# Side-chain requirements for an antibody against PTS lactose transporter subunit IIB

A surface that mixes exposed hydrophobic side chains with hydroxyl and acidic groups poses a double problem: a binder must cover the former while compensating the latter for any water it displaces. The target, PTS lactose transporter subunit IIB from Brachybacterium, presents such a site across helices and loops. The structures, and the effect of each sequence change, are inferred by computation rather than measured.

Target sequence: MRTIAVITSVGSTTSTLIAARIRDHFADQGRDVRVDRYTVMDLLSTDVSADVAVSTLELPTSLGMPVVSGMPLVLETSPDRTLEEIAHHLDQLDPSDR

Starting antibody Fv: VH: EVQLLESGGGLVQPGGSLRLSCAASGFTFYVLGLNWVRQAPGKGLEWVSSIMVFDGSTYYADSLKGRFTISRDNSKNTLYLQMNSLRAEDTAVYYCARGLPRSKMIWGQGTLVTVSS VL: QSVLTQPPSASGTPGQRVTISCTGTSSDSFRKRLVSWYQQLPGTAPKLLIYGNKRRPSGVPNRFSGSKSGTSASLAISGLRSEDFADYYCGTFSSSLATTVFGGGTRLEIK

Folding the sequences together gives this model.
């Protein structure tokens, strides 16, 4: 099962919306994913790890996972492209490497 | 590579003021927090102040009693520490440091502040 | 106030292994924290050795390792060399205080 971390500045309606859009997209494709929500403070204090991160903030490249902007899902400017980018990162994971 | 370079240290008399700067070179401030940490001669590391990048909130060690102000200028990619009402016990090397995920901290080279008559 | 306690000094001989401890004041709170370790050579800035309890950044030799168990975290240095003479600090970010807390430091002597 692939994992997606939604990262926002605070726990909010925005993070719930992003998580819901991602869950719905992959459910419509018949793909089983786990979407967890985190704040930036969680990144500083705990070991947050996922196959891909979807963030409303610019995050350091040393995070240890690919990062996709979640703002197009909030602003509805390029939601399909953003969801395809998330799927691309998940598709690059070889099951034998997991 | 992120390089942090502190400047603005020097000799100042008690009661004086000084402003320290920390410039990031070669990068943007893609960090979760920015920090000032000081080290008095022969002593350990003492956290001074932090600013959280995501909301601009600021935090200070209780021992400062409102004498220091942390700030940043995003357009100049620079962190500042304004130090007022300086005392001899403020004599230290002042480091700026990046706060990163998983309790990671990356340090600059430090700038010496000497408070003496 | 959170306090991280380290022994003020440690010593070892070249080629041997040494460990440096870091203990929090509250065992429940400490169990959830991520510990980092910093090396400070004489006259230099602190340098990251370990973060996230046991993660080693690129460029740090694998003879440096970190571990954490219950109430204590440890930095282990194997294959001791004369250049390992330094002060070593543990630290942790406290989300409740929104600050980083450091141990008092351990001076490692190589005999």
């Amino acid at each position: 099962m692939r994992t997606i971390a939604v990262i926002t500045s605070v726990g909010s309606t925005t993070s719930t919306l992003i998580a819901a859009r991602i869950r719905d997209h992959f459910a419509d494709q018949g793909r089983d994913v786990r979407v967890d929500r985190y704040t930036v403070m969680d990144l500083l204090s705990t070991d947050v790890s996922a196959d891909v991160a979807v963030s409303t903030l610019e995050l350091p490249t040393s995070l240890g996972m690919p990062v996709v902007s979640g703002m197009p899902l909030v602003l509805e400017t390029s939601p399909d492209r953003t969801l395809e980018e998330i799927a691309h990162h998940l598709d690059q994971l070889d099951p034998s490497d997991r | 590579e992120v390089q942090l370079l502190e400047s603005g240290g020097g000799l100042v008399q008690p009661g004086g003021s000084l402003r320290l700067s920390c410039a990031a070179s070669g990068f943007t401030f893609y960090v979760l927090g920015l920090n000032w940490v000081r080290q008095a001669p022969g002593k350990g590391l003492e956290w001074v102040s932090s600013i959280m990048v995501f909301d601009g909130s600021t935090y200070y060690a209780d021992s400062l009693k409102g004498r220091f102000t942390i700030s940043r200028d995003n357009s100049k990619n620079t962190l500042y520490l304004q130090m007022n009402s300086l005392r001899a016990e403020d004599t230290a090397v002042y480091y700026c440091a990046r706060g990163l995920p998983r309790s990671k901290m990356i340090w600059g080279q430090g700038t010496l502040v000497t408070v003496s008559s | 106030q959170s306090v991280l306690t380290q022994p003020p000094s440690a010593s070892g001989t070249p080629g041997q292994r040494v460990t440096i401890s870091c203990t929090g004041t509250s065992s429940d709170s400490f169990r959830k924290r991520l510990v980092s370790w910093y090396q400070q050579l004489p006259g230099t800035a602190p340098k990251l050795l370990i973060y996230g309890n046991k993660r080693r950044p690129s460029g740090v030799p694998n003879r440096f390792s970190g571990s954490k168990s219950g109430t204590s975290a440890s930095l282990a240095i194997s294959g001791l060399r004369s250049e390992d003479f330094a002060d070593y600090y543990c630290g942790t970010f406290s989300s409740s205080l929104a600050t980083t807390v450091f141990g008092g430091g351990t001076r490692l002597e190589i005999k």

H: and L: mark the binder's heavy and light chains, and unprefixed residues belong to the target. Numbering is sequential along each chain rather than by an antibody scheme. Each candidate derives from the running best and is compared with it.

## The contacts around Val40, Asp47 and Pro60

The first candidate combines H:phenylalanine 54 to isoleucine (CDR-H2) with L:arginine 55 to tryptophan (CDR-L2), which together weaken the predicted interaction. H:Ile54 keeps the contacts with Ser9 and Val40 and adds Leu57. The uncharged L:Trp55 loses the salt bridge to Asp47, a plausible cost, although neither mutation is isolated.

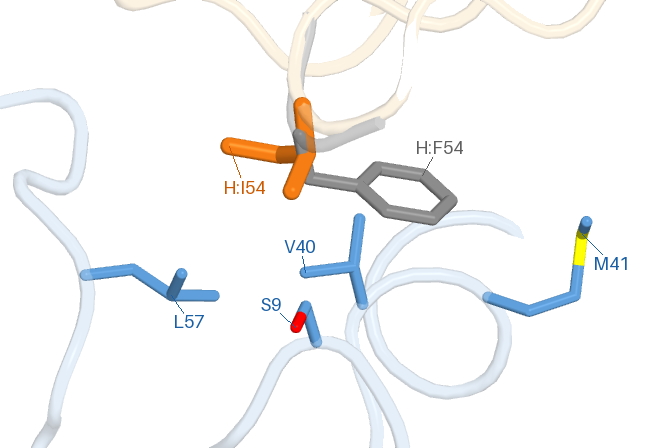
H:phenylalanine 54 to isoleucine near Ser9, Val40, Met41 and Leu57, with the old side chain gray, the new one orange and target residues blue. Throughout, dashed lines are the polar contacts of just the one model drawn; some don't hold up in repeat predictions, and the text doesn't count them.

Pairing H:leucine 100 to tyrosine (CDR-H3) with L:arginine 55 to histidine seems to hurt predicted binding. H:Tyr100 gives up the leucine's contact with Pro60 and only grazes Leu44. The shorter, mostly neutral histidine does not maintain the Asp47 salt bridge. Either loss could be responsible.

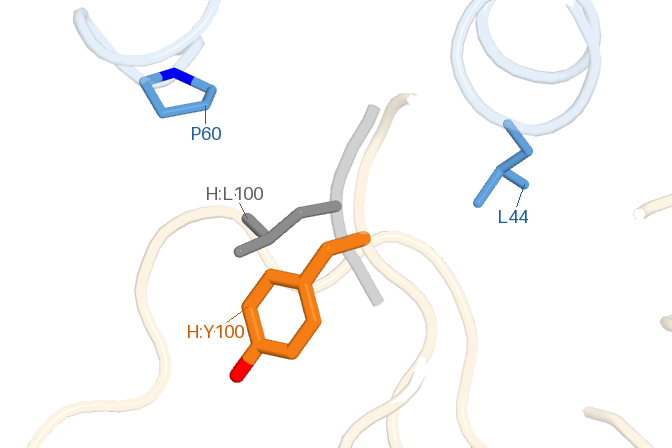
H:leucine 100 to tyrosine, shown with Leu44 and Pro60.

In the H:phenylalanine 54 to histidine variant, the modelled interaction is strengthened, and this becomes the running best. The ring still meets Ser9 and Val40 and now reaches Leu57, while H:Met52 gains contact with Met41 and Leu44. A polar ring may suit this boundary between a hydroxyl and hydrophobic side chains.

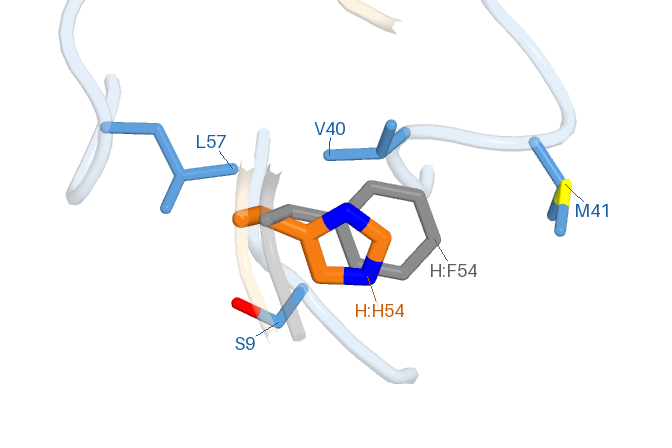
H:phenylalanine 54 to histidine, shown with Ser9, Val40, Met41 and Leu57.

With L:arginine 55 to glycine alone, predicted recognition is poorer than in the running best. The Asp47 salt bridge disappears, and H:Arg102 loses its hydrogen bond to the Val48 backbone. This single mutation supports the inference that a long, positive side chain is useful opposite Asp47.

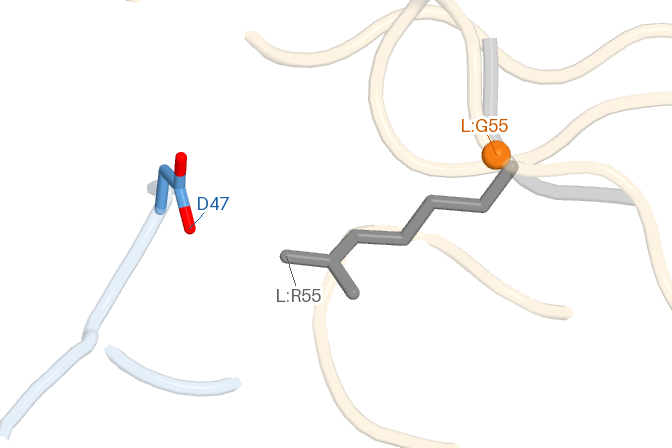
L:arginine 55 to glycine, shown with Asp47.

Computed affinity after H:leucine 32 to proline (CDR-H1) and H:serine 103 to tryptophan (CDR-H3) stands below that of the running best. H:Pro32 abandons the hydrophobic patch of Val40, Leu43 and Leu44, whereas H:Trp103 retains the backbone hydrogen bond to Leu44. The lost packing is the more visible cause, but the tryptophan may contribute.

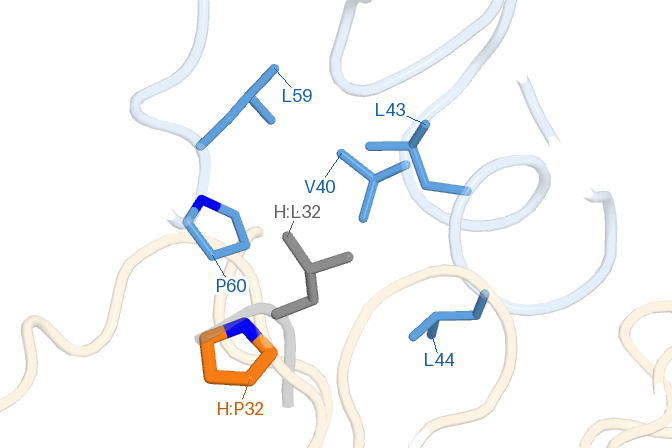
H:leucine 32 to proline, shown with Val40, Leu43, Leu44, Leu59 and Pro60.

H:leucine 100 to isoleucine greatly weakens the predicted interaction. Like tyrosine, isoleucine leaves Pro60 and merely brushes Leu44. Because leucine and isoleucine are similarly hydrophobic, shape probably matters: branching next to the backbone may prevent the fit against the proline ring.

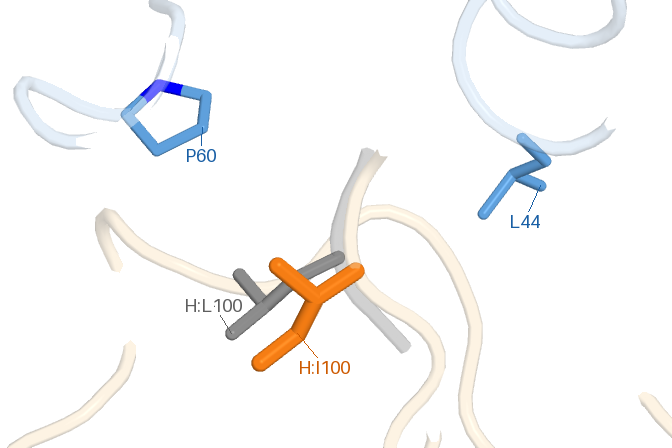
H:leucine 100 to isoleucine, shown with Leu44 and Pro60.

## The Glu58–Ser62 stretch and the helix bearing Leu44

The combination of H:phenylalanine 29 to aspartate (CDR-H1) and H:glycine 99 to leucine (CDR-H3) seems to help predicted binding and is carried forward. The phenylalanine had no lasting contact. H:Asp29 lies against Pro60 and Thr61 and hydrogen-bonds to the Thr61 side chain and the backbone of Thr61 and Ser62, a typical role for a carboxylate near the start of a helix. H:Leu99 rests against Leu44, which glycine hardly reached. The gain cannot be divided between them.

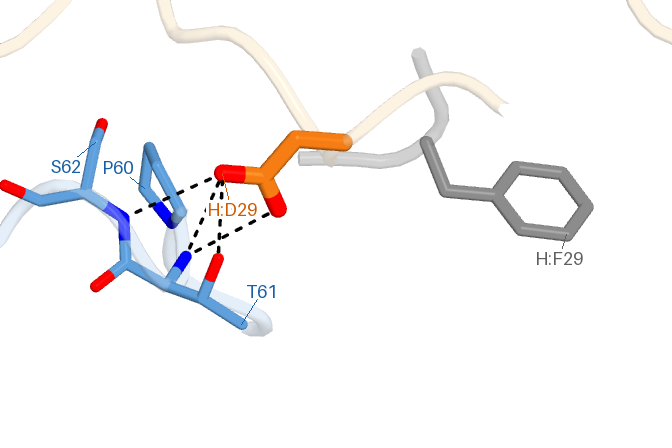
H:phenylalanine 29 to aspartate, shown with Pro60, Thr61 and Ser62, with the old binder laid onto the new pose.

In the L:serine 95 to threonine variant (CDR-L3), the modelled interaction is essentially preserved. Both residues only skim Met41 and Ser45, so the added methyl group apparently has little to engage. Serine stays.

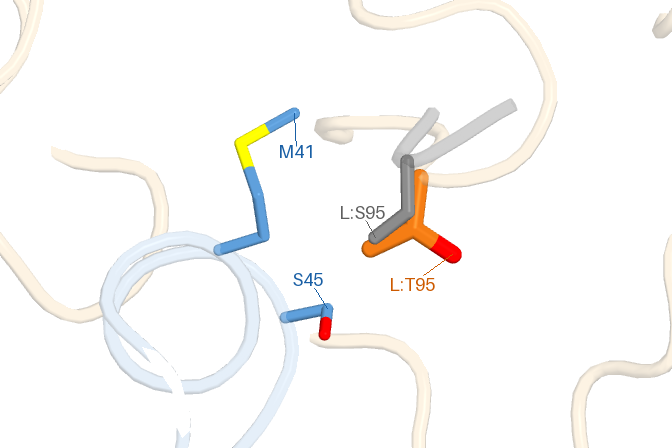
L:serine 95 to threonine, shown with Met41 and Ser45.

With H:aspartate 29 to asparagine and H:tyrosine 30 to phenylalanine, both in CDR-H1, predicted recognition falls below that of the running best. The neutral H:Asn29 loses the hydrogen bonds and retains only a faint contact with Thr61. H:Phe30 keeps Glu58 but releases Leu59 and Pro60. The missing charge, the missing hydroxyl or both may be responsible.

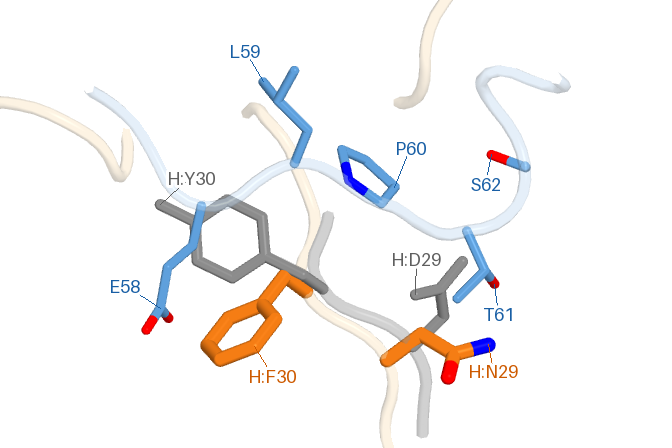
H:aspartate 29 to asparagine and H:tyrosine 30 to phenylalanine, shown with Glu58, Leu59, Pro60, Thr61 and Ser62.

Computed affinity after H:leucine 99 to tyrosine stands about level with that of the running best, which keeps leucine. The aromatic ring also lies against Leu44, suggesting that either shape can supply the nonpolar surface.

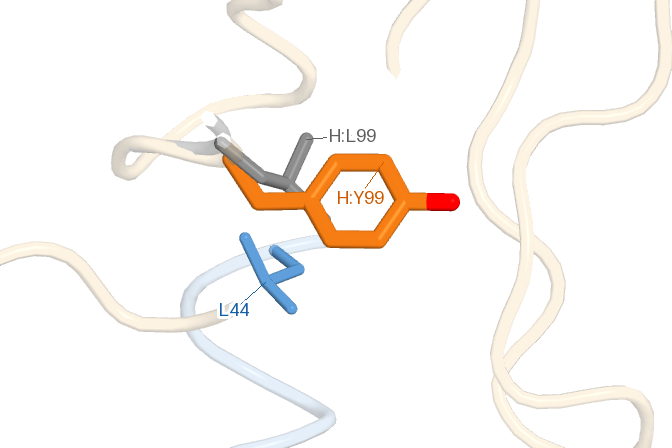
H:leucine 99 to tyrosine, shown with Leu44.

## The CDR-H2 and CDR-H3 contacts

H:histidine 54 to isoleucine sharply weakens the predicted interaction. Both residues contact Ser9 and Val40, so local contacts do not explain the size of the drop. Elsewhere, H:Asp29 loses its Pro60 contact and its hydrogen bonds to Thr61. Histidine has now outperformed both nonpolar residues tried here, consistent with a preference for a polar ring.

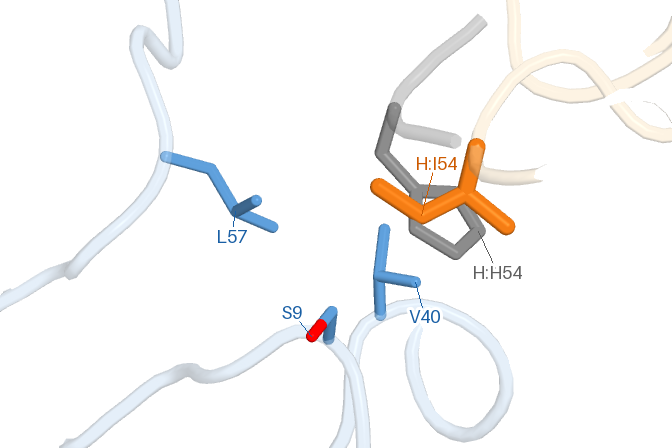
H:histidine 54 to isoleucine, shown with Ser9, Val40 and Leu57.

H:leucine 99 to glutamine appears to hurt modelled binding. The polar amide makes only marginal contact with Leu44, and H:Asp29 again loses its hydrogen bonds to Thr61. Taken with the leucine and tyrosine results, this suggests a need for hydrophobic bulk at H:99.

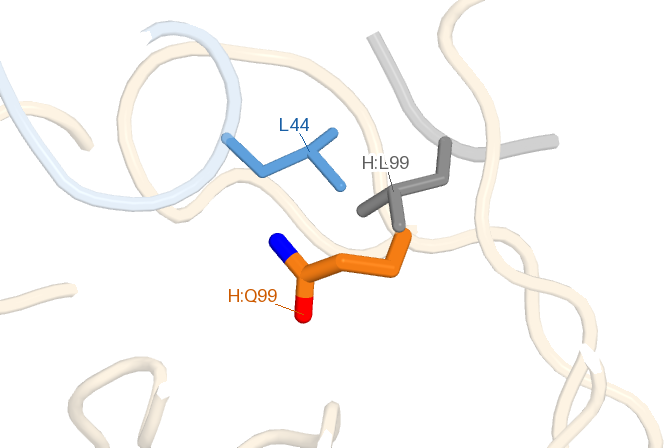
H:leucine 99 to glutamine, shown with Leu44.

In the H:leucine 100 to arginine variant, the predicted interaction is weakened. The long, charged side chain leaves Pro60 for glancing contacts with Leu44 and Ser62, and H:Asp29 detaches from Thr61. Every replacement tried at H:100 forfeits Pro60, which points to a specific fit for leucine.

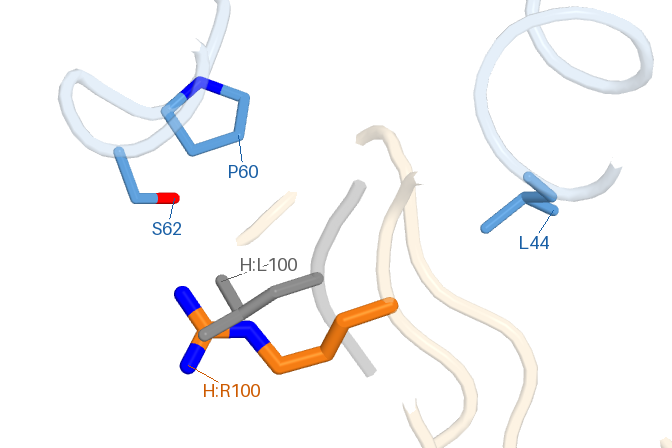
H:leucine 100 to arginine, shown with Leu44, Pro60 and Ser62.

## The Ser45–Asp47 segment and the surroundings of Pro60

With L:leucine 34 to valine (CDR-L1), predicted recognition improves over the running best, and the mutation is kept. Valine retains contact with Thr46 and Asp47 and exchanges packing against Ser45 for a backbone-to-backbone hydrogen bond. H:Asp29 also gains a hydrogen bond to the Ser62 side chain. The smaller residue may let the backbones approach, although the Ser45 bond also appeared in some candidates with leucine.

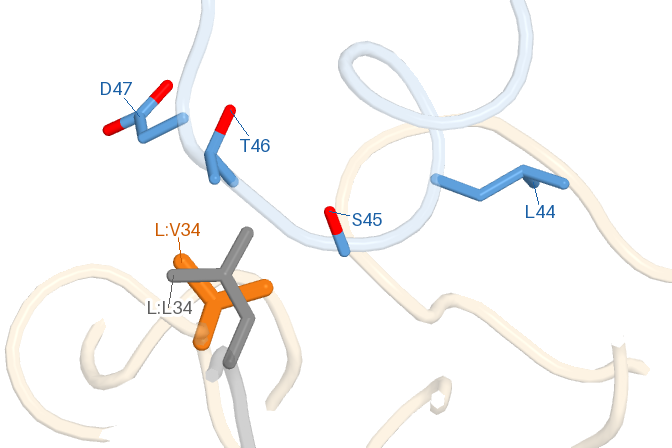
L:leucine 34 to valine, shown with Leu44, Ser45, Thr46 and Asp47.

Expected affinity after H:proline 101 to leucine (CDR-H3) and L:alanine 98 to asparagine (CDR-L3) stands below that of the running best. H:Leu101 keeps Leu63 but trades Pro60 for Leu43, and L:Asn98 loses the alanine's slight contact with Met41. H:Asp29 also loses its hydrogen bonds to Thr61. Proline's rigidity may help position CDR-H3, but this pair does not isolate its effect.

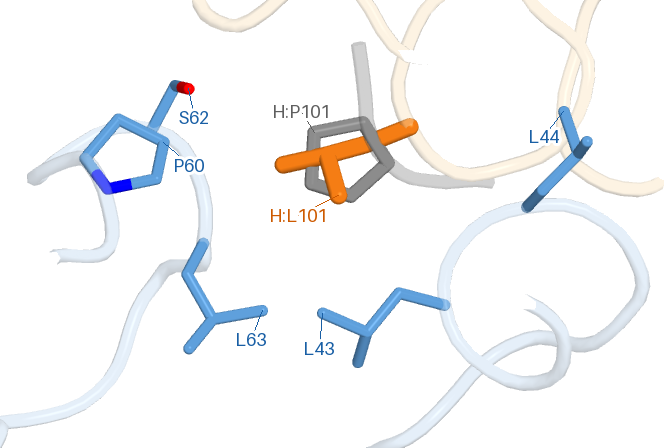
H:proline 101 to leucine, shown with Leu43, Leu44, Pro60, Ser62 and Leu63.

H:tyrosine 30 to leucine weakens the modelled interaction. Tyrosine spans Glu58, Leu59 and Pro60, whereas leucine reaches only Pro60, and the adjacent H:Asp29 releases Thr61. Since phenylalanine also covered less of this loop, both the ring and its hydroxyl may contribute.

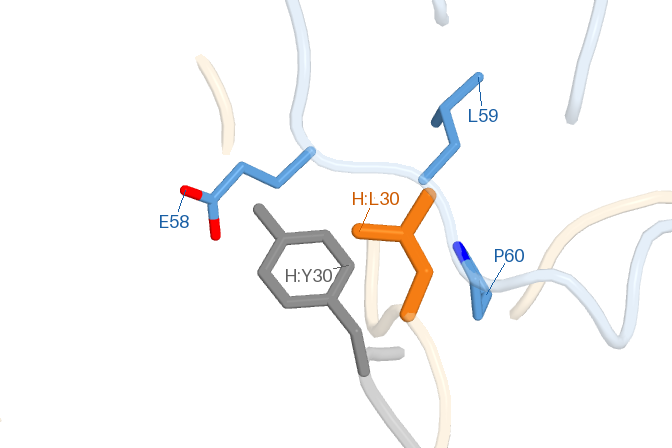
H:tyrosine 30 to leucine, shown with Glu58, Leu59 and Pro60.

## The complete interface

The best design overall carries H:Asp29, H:His54, H:Leu99 and L:Val34. Its predicted binding is far better than that of the starting design, and its interface is modelled with confidence.

Final Fv: VH: EVQLLESGGGLVQPGGSLRLSCAASGFTDYVLGLNWVRQAPGKGLEWVSSIMVHDGSTYYADSLKGRFTISRDNSKNTLYLQMNSLRAEDTAVYYCARLLPRSKMIWGQGTLVTVSS VL: QSVLTQPPSASGTPGQRVTISCTGTSSDSFRKRVVSWYQQLPGTAPKLLIYGNKRRPSGVPNRFSGSKSGTSASLAISGLRSEDFADYYCGTFSSSLATTVFGGGTRLEIK

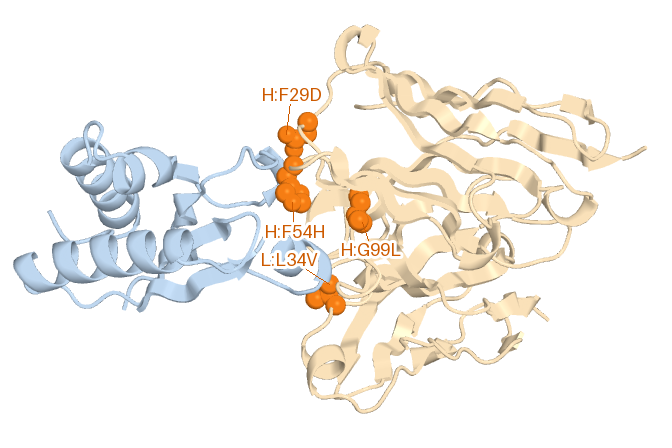
The final complex, with the target pale blue, the binder pale orange and side chains that differ from the start as orange spheres.

The predictions favor hydrophobic coverage of Leu43, Leu44 and Pro60, with leucine at H:32 and H:100, leucine or tyrosine at H:99, and proline retained at H:101. Around this center they favor aspartate at H:29 for Thr61 and Ser62, tyrosine at H:30 along the Glu58 loop, and histidine at H:54, which hydrogen-bonds to Ser9 in the final model. Valine is preferred to leucine at L:34, and arginine at L:55 pairs with Asp47. H:Arg102, never mutated, also forms a salt bridge with Asp47 and joins H:Ser103 in backbone hydrogen bonding to Leu43 and Leu44.

The predictions disfavor removing the charge at L:55, placing isoleucine at H:54 or H:100, and introducing glutamine at H:99 or arginine at H:100. They also argue against mutations that disturb the hydrogen bonds between H:Asp29 and Thr61, a loss shared by several of the weaker candidates.